# A minibinder against the C-terminal strands of CcmA

The binder covers a stretch of beta strands and short loops toward the C-terminal end of the cell shape determination protein CcmA, from the Bacteroidota/Chlorobiota group. Hydrophobic side chains are interspersed there with charged ones. All structures and changes in binding are computed, and none is confirmed by measurement.

Target sequence: MSIITAGTICEGKLRSPGSIRIEGRIVGEIVAAQTVSIGSSGEVEGNVSAKTVTVGGKVSGGVLAQEKLVFESKAVVRGDVRAAKLVIDEGALFDGKCIMSDSKGMPSQIGSEVKPDLRRPDQK

Starting binder, 73 residues: SRHVYIAVEDENGLDAINLDFPKDASAEEIAKAVVEELNKRVSDFSVEPDGDGLRFSFKGKKRLTLEFTDSDN

Predicted structure:
Amino acid sequence: MSIITAGTICEGKLRSPGSIRIEGRIVGEIVAAQTVSIGSSGEVEGNVSAKTVTVGGKVSGGVLAQEKLVFESKAVVRGDVRAAKLVIDEGALFDGKCIMSDSKGMPSQIGSEVKPDLRRPDQK
Amino acid sequence: SRHVYIAVEDENGLDAINLDFPKDASAEEIAKAVVEELNKRVSDFSVEPDGDGLRFSFKGKKRLTLEFTDSDN
């Protein structure tokens, strides 16, 4: 599990084969194979992709949660989201569009930037 | 088949319903039906259909669970 601590500012792309905990500020893209958890101090501006996304802080941008998206009671989410399951706790703020995806049509991530077979050489 | 579980929960209890749709139901048809059921159960946030999805605006006073399950058939 990767942890971005409070006070850290990251601009760019963050990719993990596991899970990511965010208590700092991210501007860009976050892709985790398992879980992205945005704590109450966490702020994200950009896109988030994982199987499960839990938002306890602020997100402005797109969220793709293949299996589950949870907005905890202090969450503030602005933008469009796609998930098979959405839980909005009492107190959460959501301003945007939610697409409840057909599971067979759901991509593994926004943008599909990670290729599992990149280690295989092609002729060139 | 497509199924949508909708649950709205507060200090007074849980109000839940399952909606069932044919496997060929469109995303737009499903979204409209889900919005209809949500608006019967909550009055403190705005939800309306927006094509194939649900448009939310503002902060709710109740816990909301929406779960979509489908079969590829």
């Amino acid at each position: 599990m990767s942890i971005i601590t409070a006070g850290t500012i990251c601009e760019g792309k963050l990719r993990s084969p596991g899970s990511i905990r965010i208590e700092g500020r991210i501007v860009g893209e976050i892709v985790a194979a398992q879980t992205v958890s945005i704590g109450s101090s966490g702020e994200v501006e950009g896109n988030v992709s994982a199987k499960t996304v839990t938002v306890g802080g602020k997100v402005s941008g797109g969220v793709l949660a293949q299996e589950k998206l949870v907005f905890e009671s202090k969450a503030v989410v602005r933008g469009d989201v796609r998930a098979a399951k959405l839980v909005i706790d009492e107190g959460a703020l959501f301003d945007g569009k939610c697409i409840m995806s057909d599971s067979k049509g759901m991509p593994s991530q926004i943008g599909s930037e990670v290729k599992p077979d990149l280690r295989r050489p092609d002729q060139k | 088949s497509r199924h949508v579980y909708i649950a709205v929960e507060d200090e007074n209890g849980l109000d839940a319903i399952n909606l069932d749709f044919p496997k060929d139901a469109s995303a737009e048809e499903i979204a409209k039906a889900v919005v209809e059921e949500l608006n019967k159960r909550v009055s403190d946030f705005s939800v309306e259909p927006d094509g194939d999805g649900l448009r939310f605006s503002f902060k709710g006073k109740k816990r909301l669970t929406l779960e979509f399950t489908d079969s590829d058939n």

The binder's fourth strand pairs with the target's backbone from Gly91 to Cys98, and its fifth from Ala84 to Ile88. Throughout, residues numbered 84 and above are the target's, and lower numbers are the binder's. Each candidate is built on the incumbent, the best design so far.

## The two pairing strands

The first candidate has alanine in place of Leu64, which rests against target Ile88, and histidine in place of Asp72, a loop residue with no steady target contact. The predicted result is poorer binding. Ala64 keeps the backbone hydrogen bond to Ile88 but loses the side-chain contact, the likelier cause since His72 also stays clear of the target.

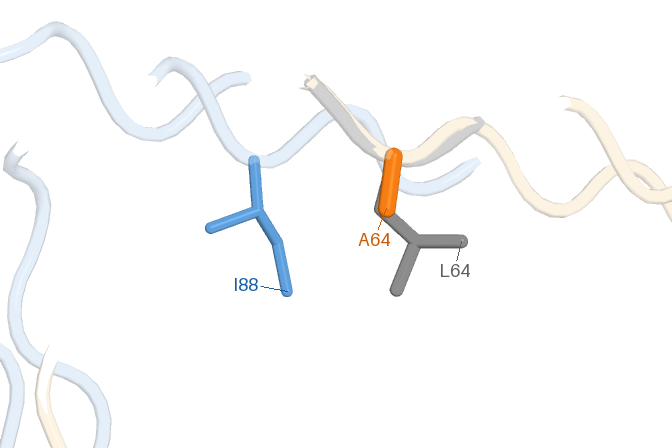
Alanine in place of Leu64 near Ile88, with the old side chain gray, the new one orange and target residues blue. Throughout, dashed lines are the polar contacts of just the one model drawn; the description keeps to bonds found in a majority of the models.

Next come aspartate in place of Leu54, which pairs with the Cys98 backbone, and phenylalanine in place of Glu67, which forms a salt bridge with Lys85. Versus the incumbent, this candidate is predicted to bind far worse. Neither new residue can be placed reliably. Adding a charge at a hydrophobic position and removing an ion pair could both contribute.

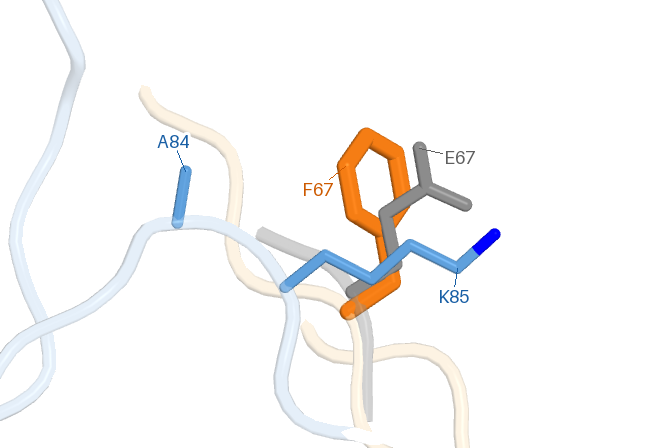
Phenylalanine in place of Glu67, with target Ala84 and Lys85.

Arg55 lies against Gly96 and Lys97, while Leu66 pairs with Leu86 and touches Met100. With aspartate in place of Arg55 and alanine in place of Leu66, the target is expected to find the binder a far looser partner. Asp55 only grazes the target, and Ala66 retains just its backbone bond. The Asp52–Ile99 contact and Glu67–Lys85 salt bridge also disappear, suggesting that the shorter side chains unsettle the wider interface.

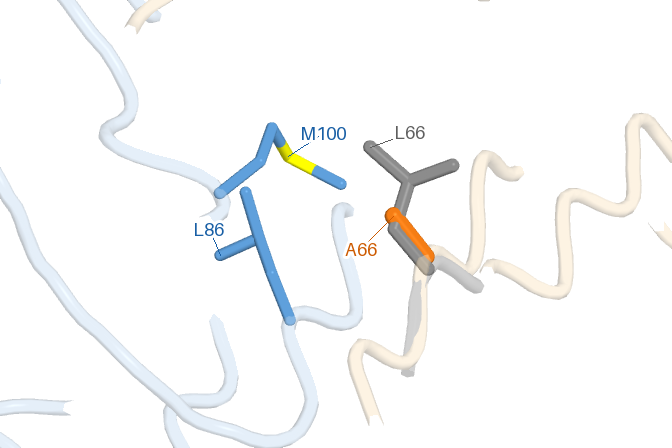
Alanine in place of Leu66, with target Leu86 and Met100.

Another candidate has isoleucine in place of Leu54, beside Cys98, and lysine in place of Ser57, which brushes Phe94 and Asp95. The computed outcome is improved binding, and both mutations pass into a new incumbent. The contacts are essentially unchanged and do not explain the gain. Isoleucine's preference for strands may help, as may a positive charge near Asp95.

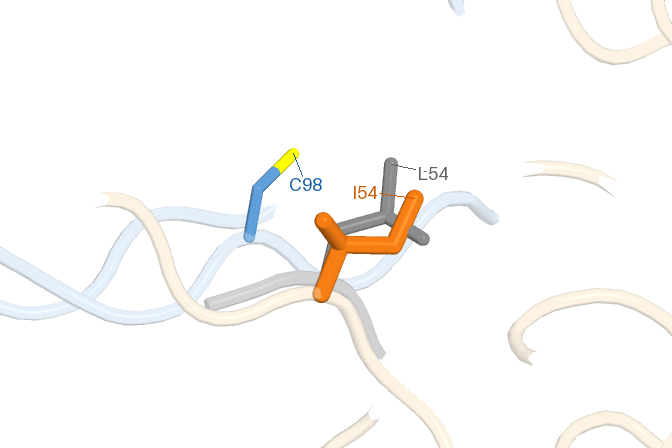
Isoleucine in place of Leu54, with target Cys98.

## Positions facing Cys98 and Met100

Phe56 contacts Ile88, Phe94 and Cys98, while Phe68 pairs with Ala84 and lies along Met100, Ser101 and Asp102. Against the incumbent, a candidate with tryptophan in place of Phe56 and isoleucine in place of Phe68 is modelled to bind worse. Trp56 loses Cys98, and binder Asp70 loses its contact with Asp102, whereas Ile68 keeps its contacts and adds side-chain packing with Ala84. The larger ring at 56 may fit poorly.

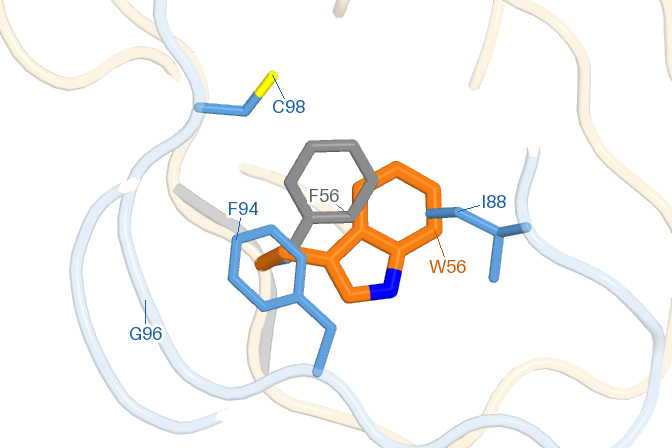
Tryptophan in place of Phe56, with target Ile88, Phe94, Gly96 and Cys98.

Lysine in place of Phe56 and alanine in place of Leu66 alter the residues that meet Phe94, Cys98 and Met100. The target is predicted to find this a much looser partner. The model gives no dependable position for either residue. A charge in the hydrophobic patch, combined with a shortened side chain at 66, probably removes too much nonpolar contact.

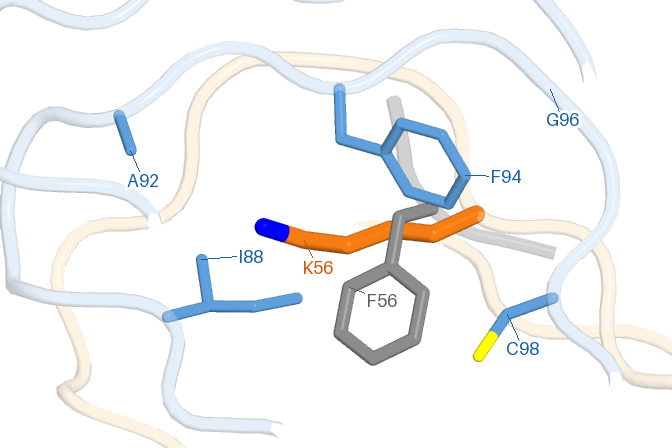
Lysine in place of Phe56, with target Ile88, Ala92, Phe94, Gly96 and Cys98.

Gly60 forms backbone hydrogen bonds with Gly91 and Ala92, and Phe68 covers Met100 through Asp102. Alanine in place of Gly60 with tyrosine in place of Phe68 gives improved predicted binding, and this candidate becomes the incumbent. Both residues keep the same partners, so the contacts offer no explanation. Alanine may stiffen the strand, or tyrosine's hydroxyl may suit the polar surroundings of Ser101 and Asp102.

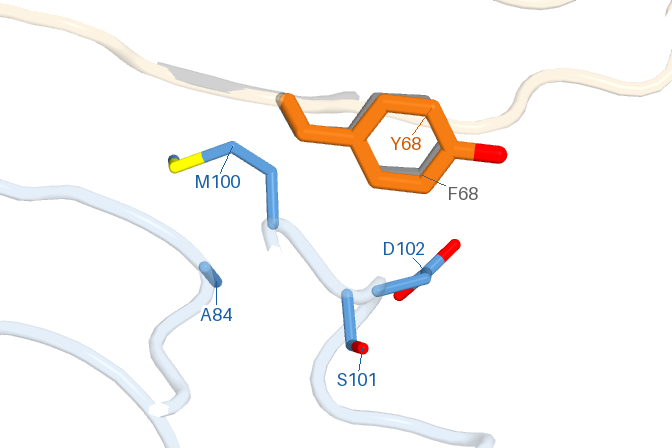
Tyrosine in place of Phe68, with target Ala84, Met100, Ser101 and Asp102.

The next mutations are asparagine in place of Asp50, which touches and hydrogen-bonds to Lys97, and tyrosine in place of Leu66, next to Met100. Relative to the incumbent, computed binding is far worse. Yet Asn50 adds a hydrogen bond to Lys97, Tyr66 adds packing with Leu86, and Arg55 and Phe58 gain contacts, although Asp52 loses Ile99. These changes hardly account for the drop. Lost charge attraction to Lys97 or crowding by tyrosine may be responsible.

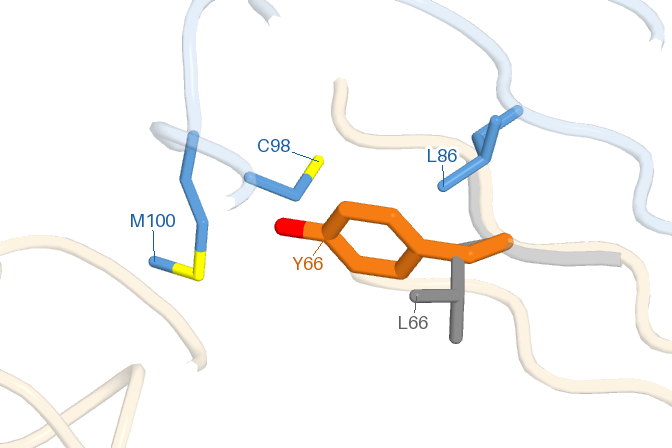
Tyrosine in place of Leu66, with target Leu86, Cys98 and Met100.

## Around target Gly91 and Lys97

Phe58 touches Ile88 and pairs with Phe94, while Lys59 rests on Gly91. Given methionine in place of Phe58 and arginine in place of Lys59, the target is expected to find the binder an essentially unchanged partner, and the incumbent stays. Met58 preserves both interactions, suggesting that a flexible hydrophobic chain can serve here. Arg59 hydrogen-bonds to the Gly91 backbone and reaches Leu93.

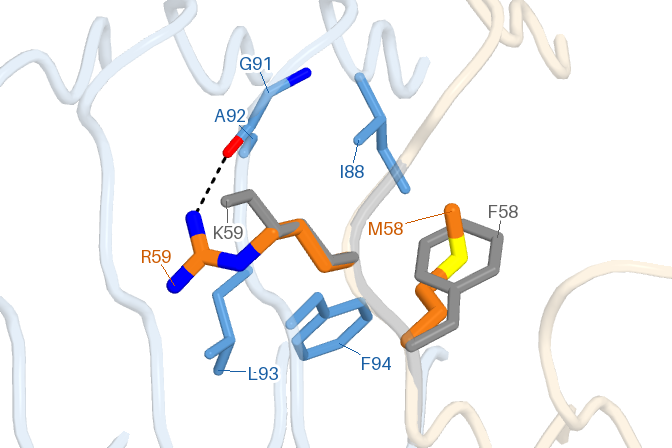
Methionine in place of Phe58 and arginine in place of Lys59, with target Ile88 and Gly91 through Phe94.

Arginine in place of Lys59, beside Gly91, is then paired with isoleucine in place of Val4, which has no stable target contact. Predicted binding is about the same. Ile4 just brushes Met100, probably too lightly to matter. Arg59 again bonds to Gly91 and touches Leu93.

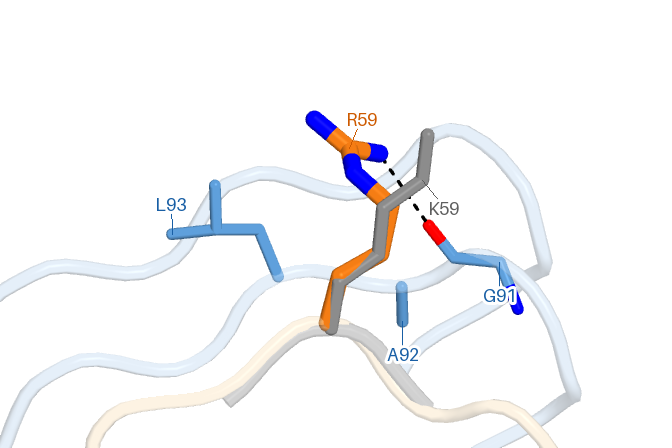
Arginine in place of Lys59, with target Gly91, Ala92 and Leu93.

The same mutation beside Gly91 accompanies proline in place of Ser43, a loop residue with no lasting target contact. This candidate is modelled to bind about as well as the incumbent. Pro43 remains off the interface, Arg59 repeats its hydrogen bond, and Arg55 loses Gly96. The extra bond may simply replace one to water, and arginine is not carried forward.

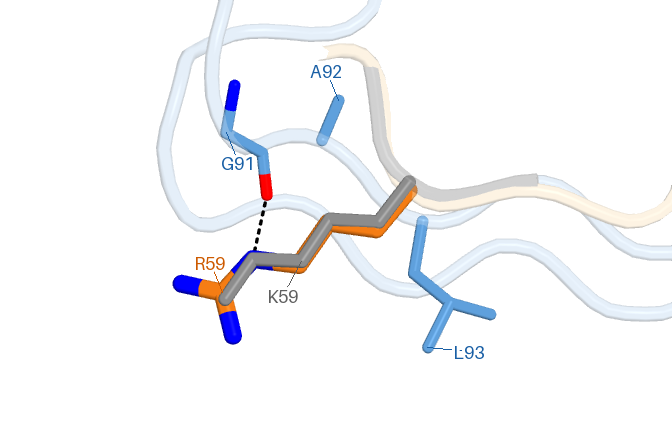
Arginine in place of Lys59, beside target Gly91, Ala92 and Leu93.

Asp52 forms a salt bridge with Lys97 and touches Ile99, while Asp70 sits near the like-charged Asp102. With proline in place of Asp52 and tyrosine in place of Asp70, the target is predicted to find a partner of similar strength, so the incumbent remains. Pro52 makes only glancing contact, and Tyr70 makes none that persists. The lost attraction and relieved repulsion may cancel, or both may be minor.

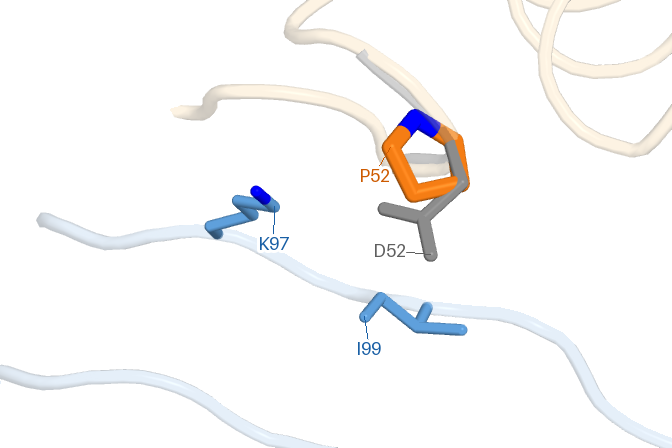
Proline in place of Asp52, with target Lys97 and Ile99.

## The Phe94 patch and the Asp89 turn

Leucine in place of Phe56 alters the contact with Phe94 and Cys98, and lysine in place of Arg63 alters the residue that lies on Val87 and forms a salt bridge with Asp89. The prediction is poorer binding. Leu56 loses Cys98, Lys63 loses the salt bridge despite its charge, and Lys59 leaves Gly91. New Phe58–Phe94 and Leu66–Leu86 contacts apparently fail to compensate for the reduced reach at both mutated positions.

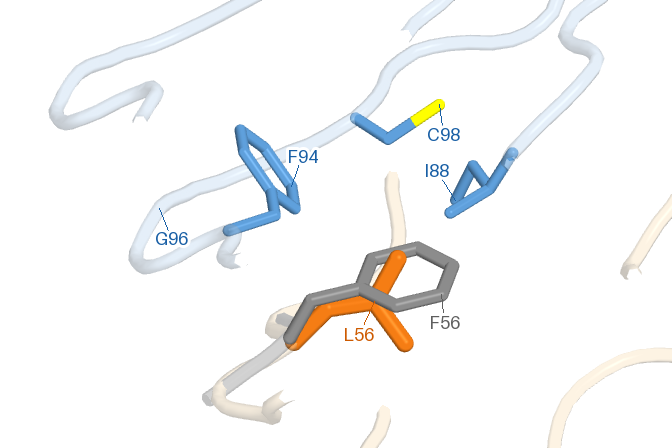
Leucine in place of Phe56, with target Ile88, Phe94, Gly96 and Cys98.

Leucine in place of Phe56, facing Phe94 and Cys98, is next combined with glutamate in place of Asp50, beside Lys97. Compared with the incumbent, this is expected to bind worse. Glu50 keeps the aspartate's contacts, while Leu56 again misses Cys98, Phe58 gains packing with Phe94 and Lys59 loses Gly91. The repeated pattern points toward position 56, though neither candidate isolates it.

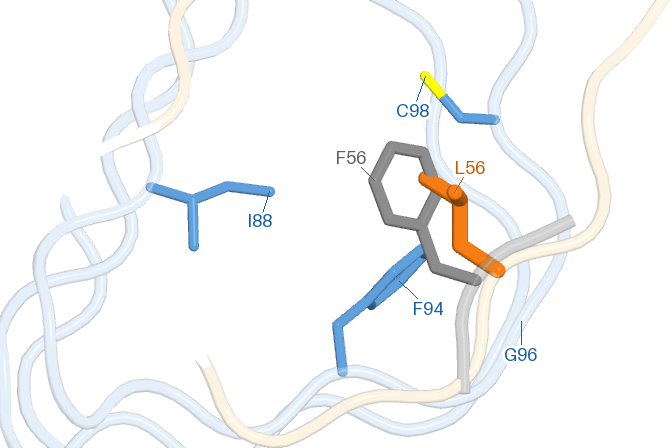
Leucine in place of Phe56, facing target Ile88, Phe94, Gly96 and Cys98.

Arg63 engages Val87 and Asp89, and Leu64 rests against Ile88. With isoleucine in place of Arg63 and glutamine in place of Leu64, the modelled binder is a looser partner for the target. Ile63 only skims the turn and cannot form a salt bridge. Gln64, like alanine earlier, keeps the backbone bond without packing against Ile88. Either loss could matter.

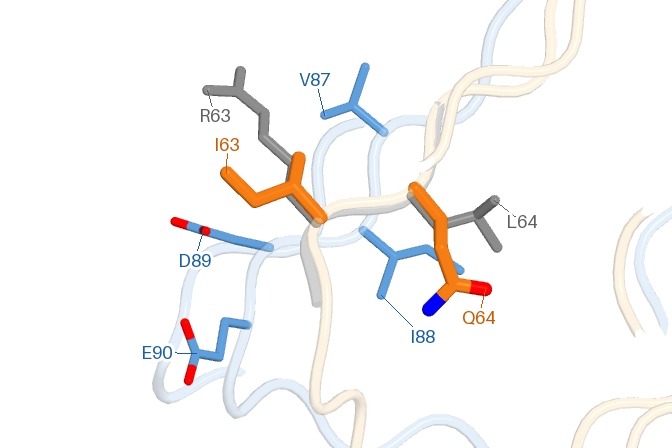
Isoleucine in place of Arg63 and glutamine in place of Leu64, with target Val87 through Glu90.

Histidine in place of Phe56 and arginine in place of Tyr68 replace the rings that meet Phe94 and Cys98, and Met100 through Asp102, respectively. The computed result is poorer binding. His56 loses Cys98. Arg68 gains a hydrogen bond to the Met100 backbone but gives up Ser101 and Asp102. One polar bond probably cannot replace the lost packing.

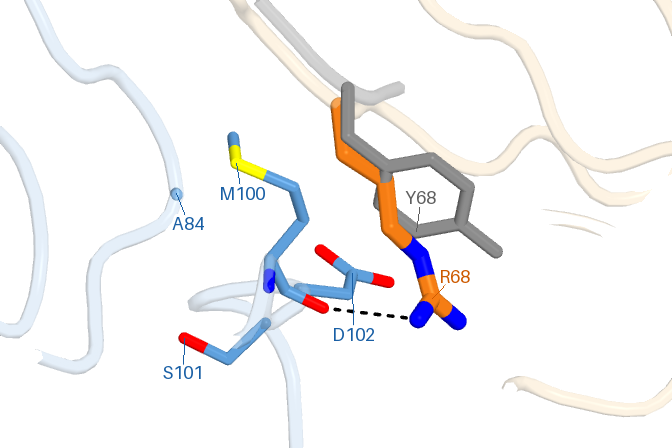
Arginine in place of Tyr68, with target Ala84, Met100, Ser101 and Asp102.

Phe58 contacts Ile88 and Phe94, and Arg63 contacts Val87 and Asp89. Versus the incumbent, histidine in place of Phe58 with leucine in place of Arg63 is predicted to bind worse. His58 loses both the Ile88 contact and the backbone bond to Phe94, which methionine preserves, suggesting that polarity is unwelcome here. Leu63 touches Asp89 but cannot pair with its charge, and Arg55 loses Gly96.

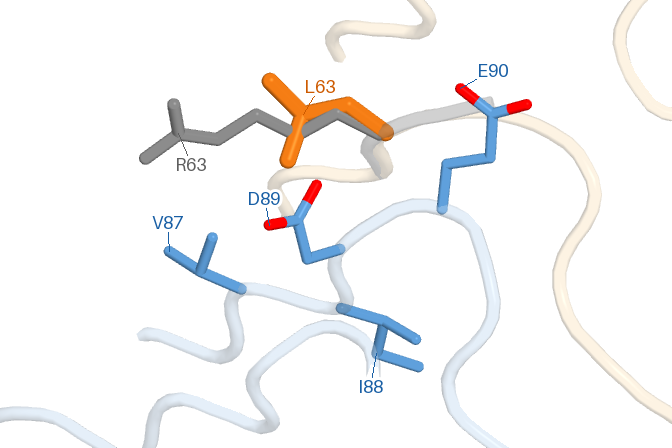
Leucine in place of Arg63, with target Val87 through Glu90.

## The resulting interface

The best design carries Ile54, Lys57, Ala60 and Tyr68. It is predicted to bind better than the starting binder, with a confidently modelled interface in which Lys57 rests against target Asp95. The mutations arrive in pairs, so none earns individual credit.

Final sequence: SRHVYIAVEDENGLDAINLDFPKDASAEEIAKAVVEELNKRVSDFSVEPDGDGIRFKFKAKKRLTLEYTDSDN

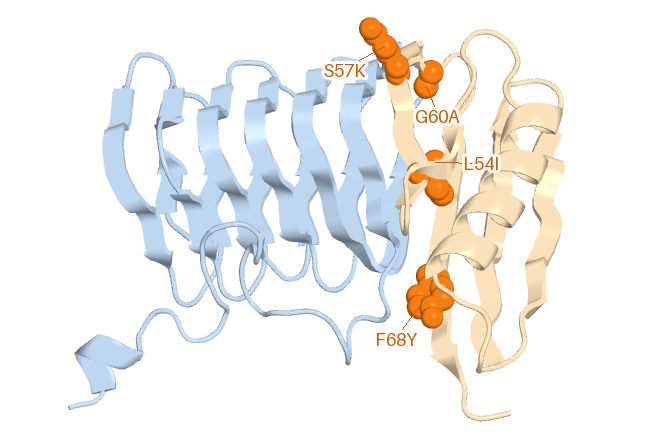
The final complex, with the target pale blue, the binder pale orange and the side chains that differ from the start as orange spheres.

The predictions favor a binder that pairs two strands with the target's backbone and places well-fitting hydrophobic side chains along them. They favor phenylalanine at 56, the only residue tried that contacts both Phe94 and Cys98, and leucine at 64 and 66, against Ile88 and Met100. Phenylalanine or methionine suits 58, while isoleucine at 54 and tyrosine at 68 belong to the best combination, alongside Lys57 and Ala60.

Among charged residues, the predictions favor keeping Arg63 opposite Asp89 and, less certainly, Glu67 opposite Lys85 and Asp50 near Lys97. Positions 52, 59 and 70 appear more tolerant. They argue against polar or charged residues at 54, 56, 58 and 64, against shrinking the side chains at 56, 64 or 66, and against oversized rings at 56 or 66.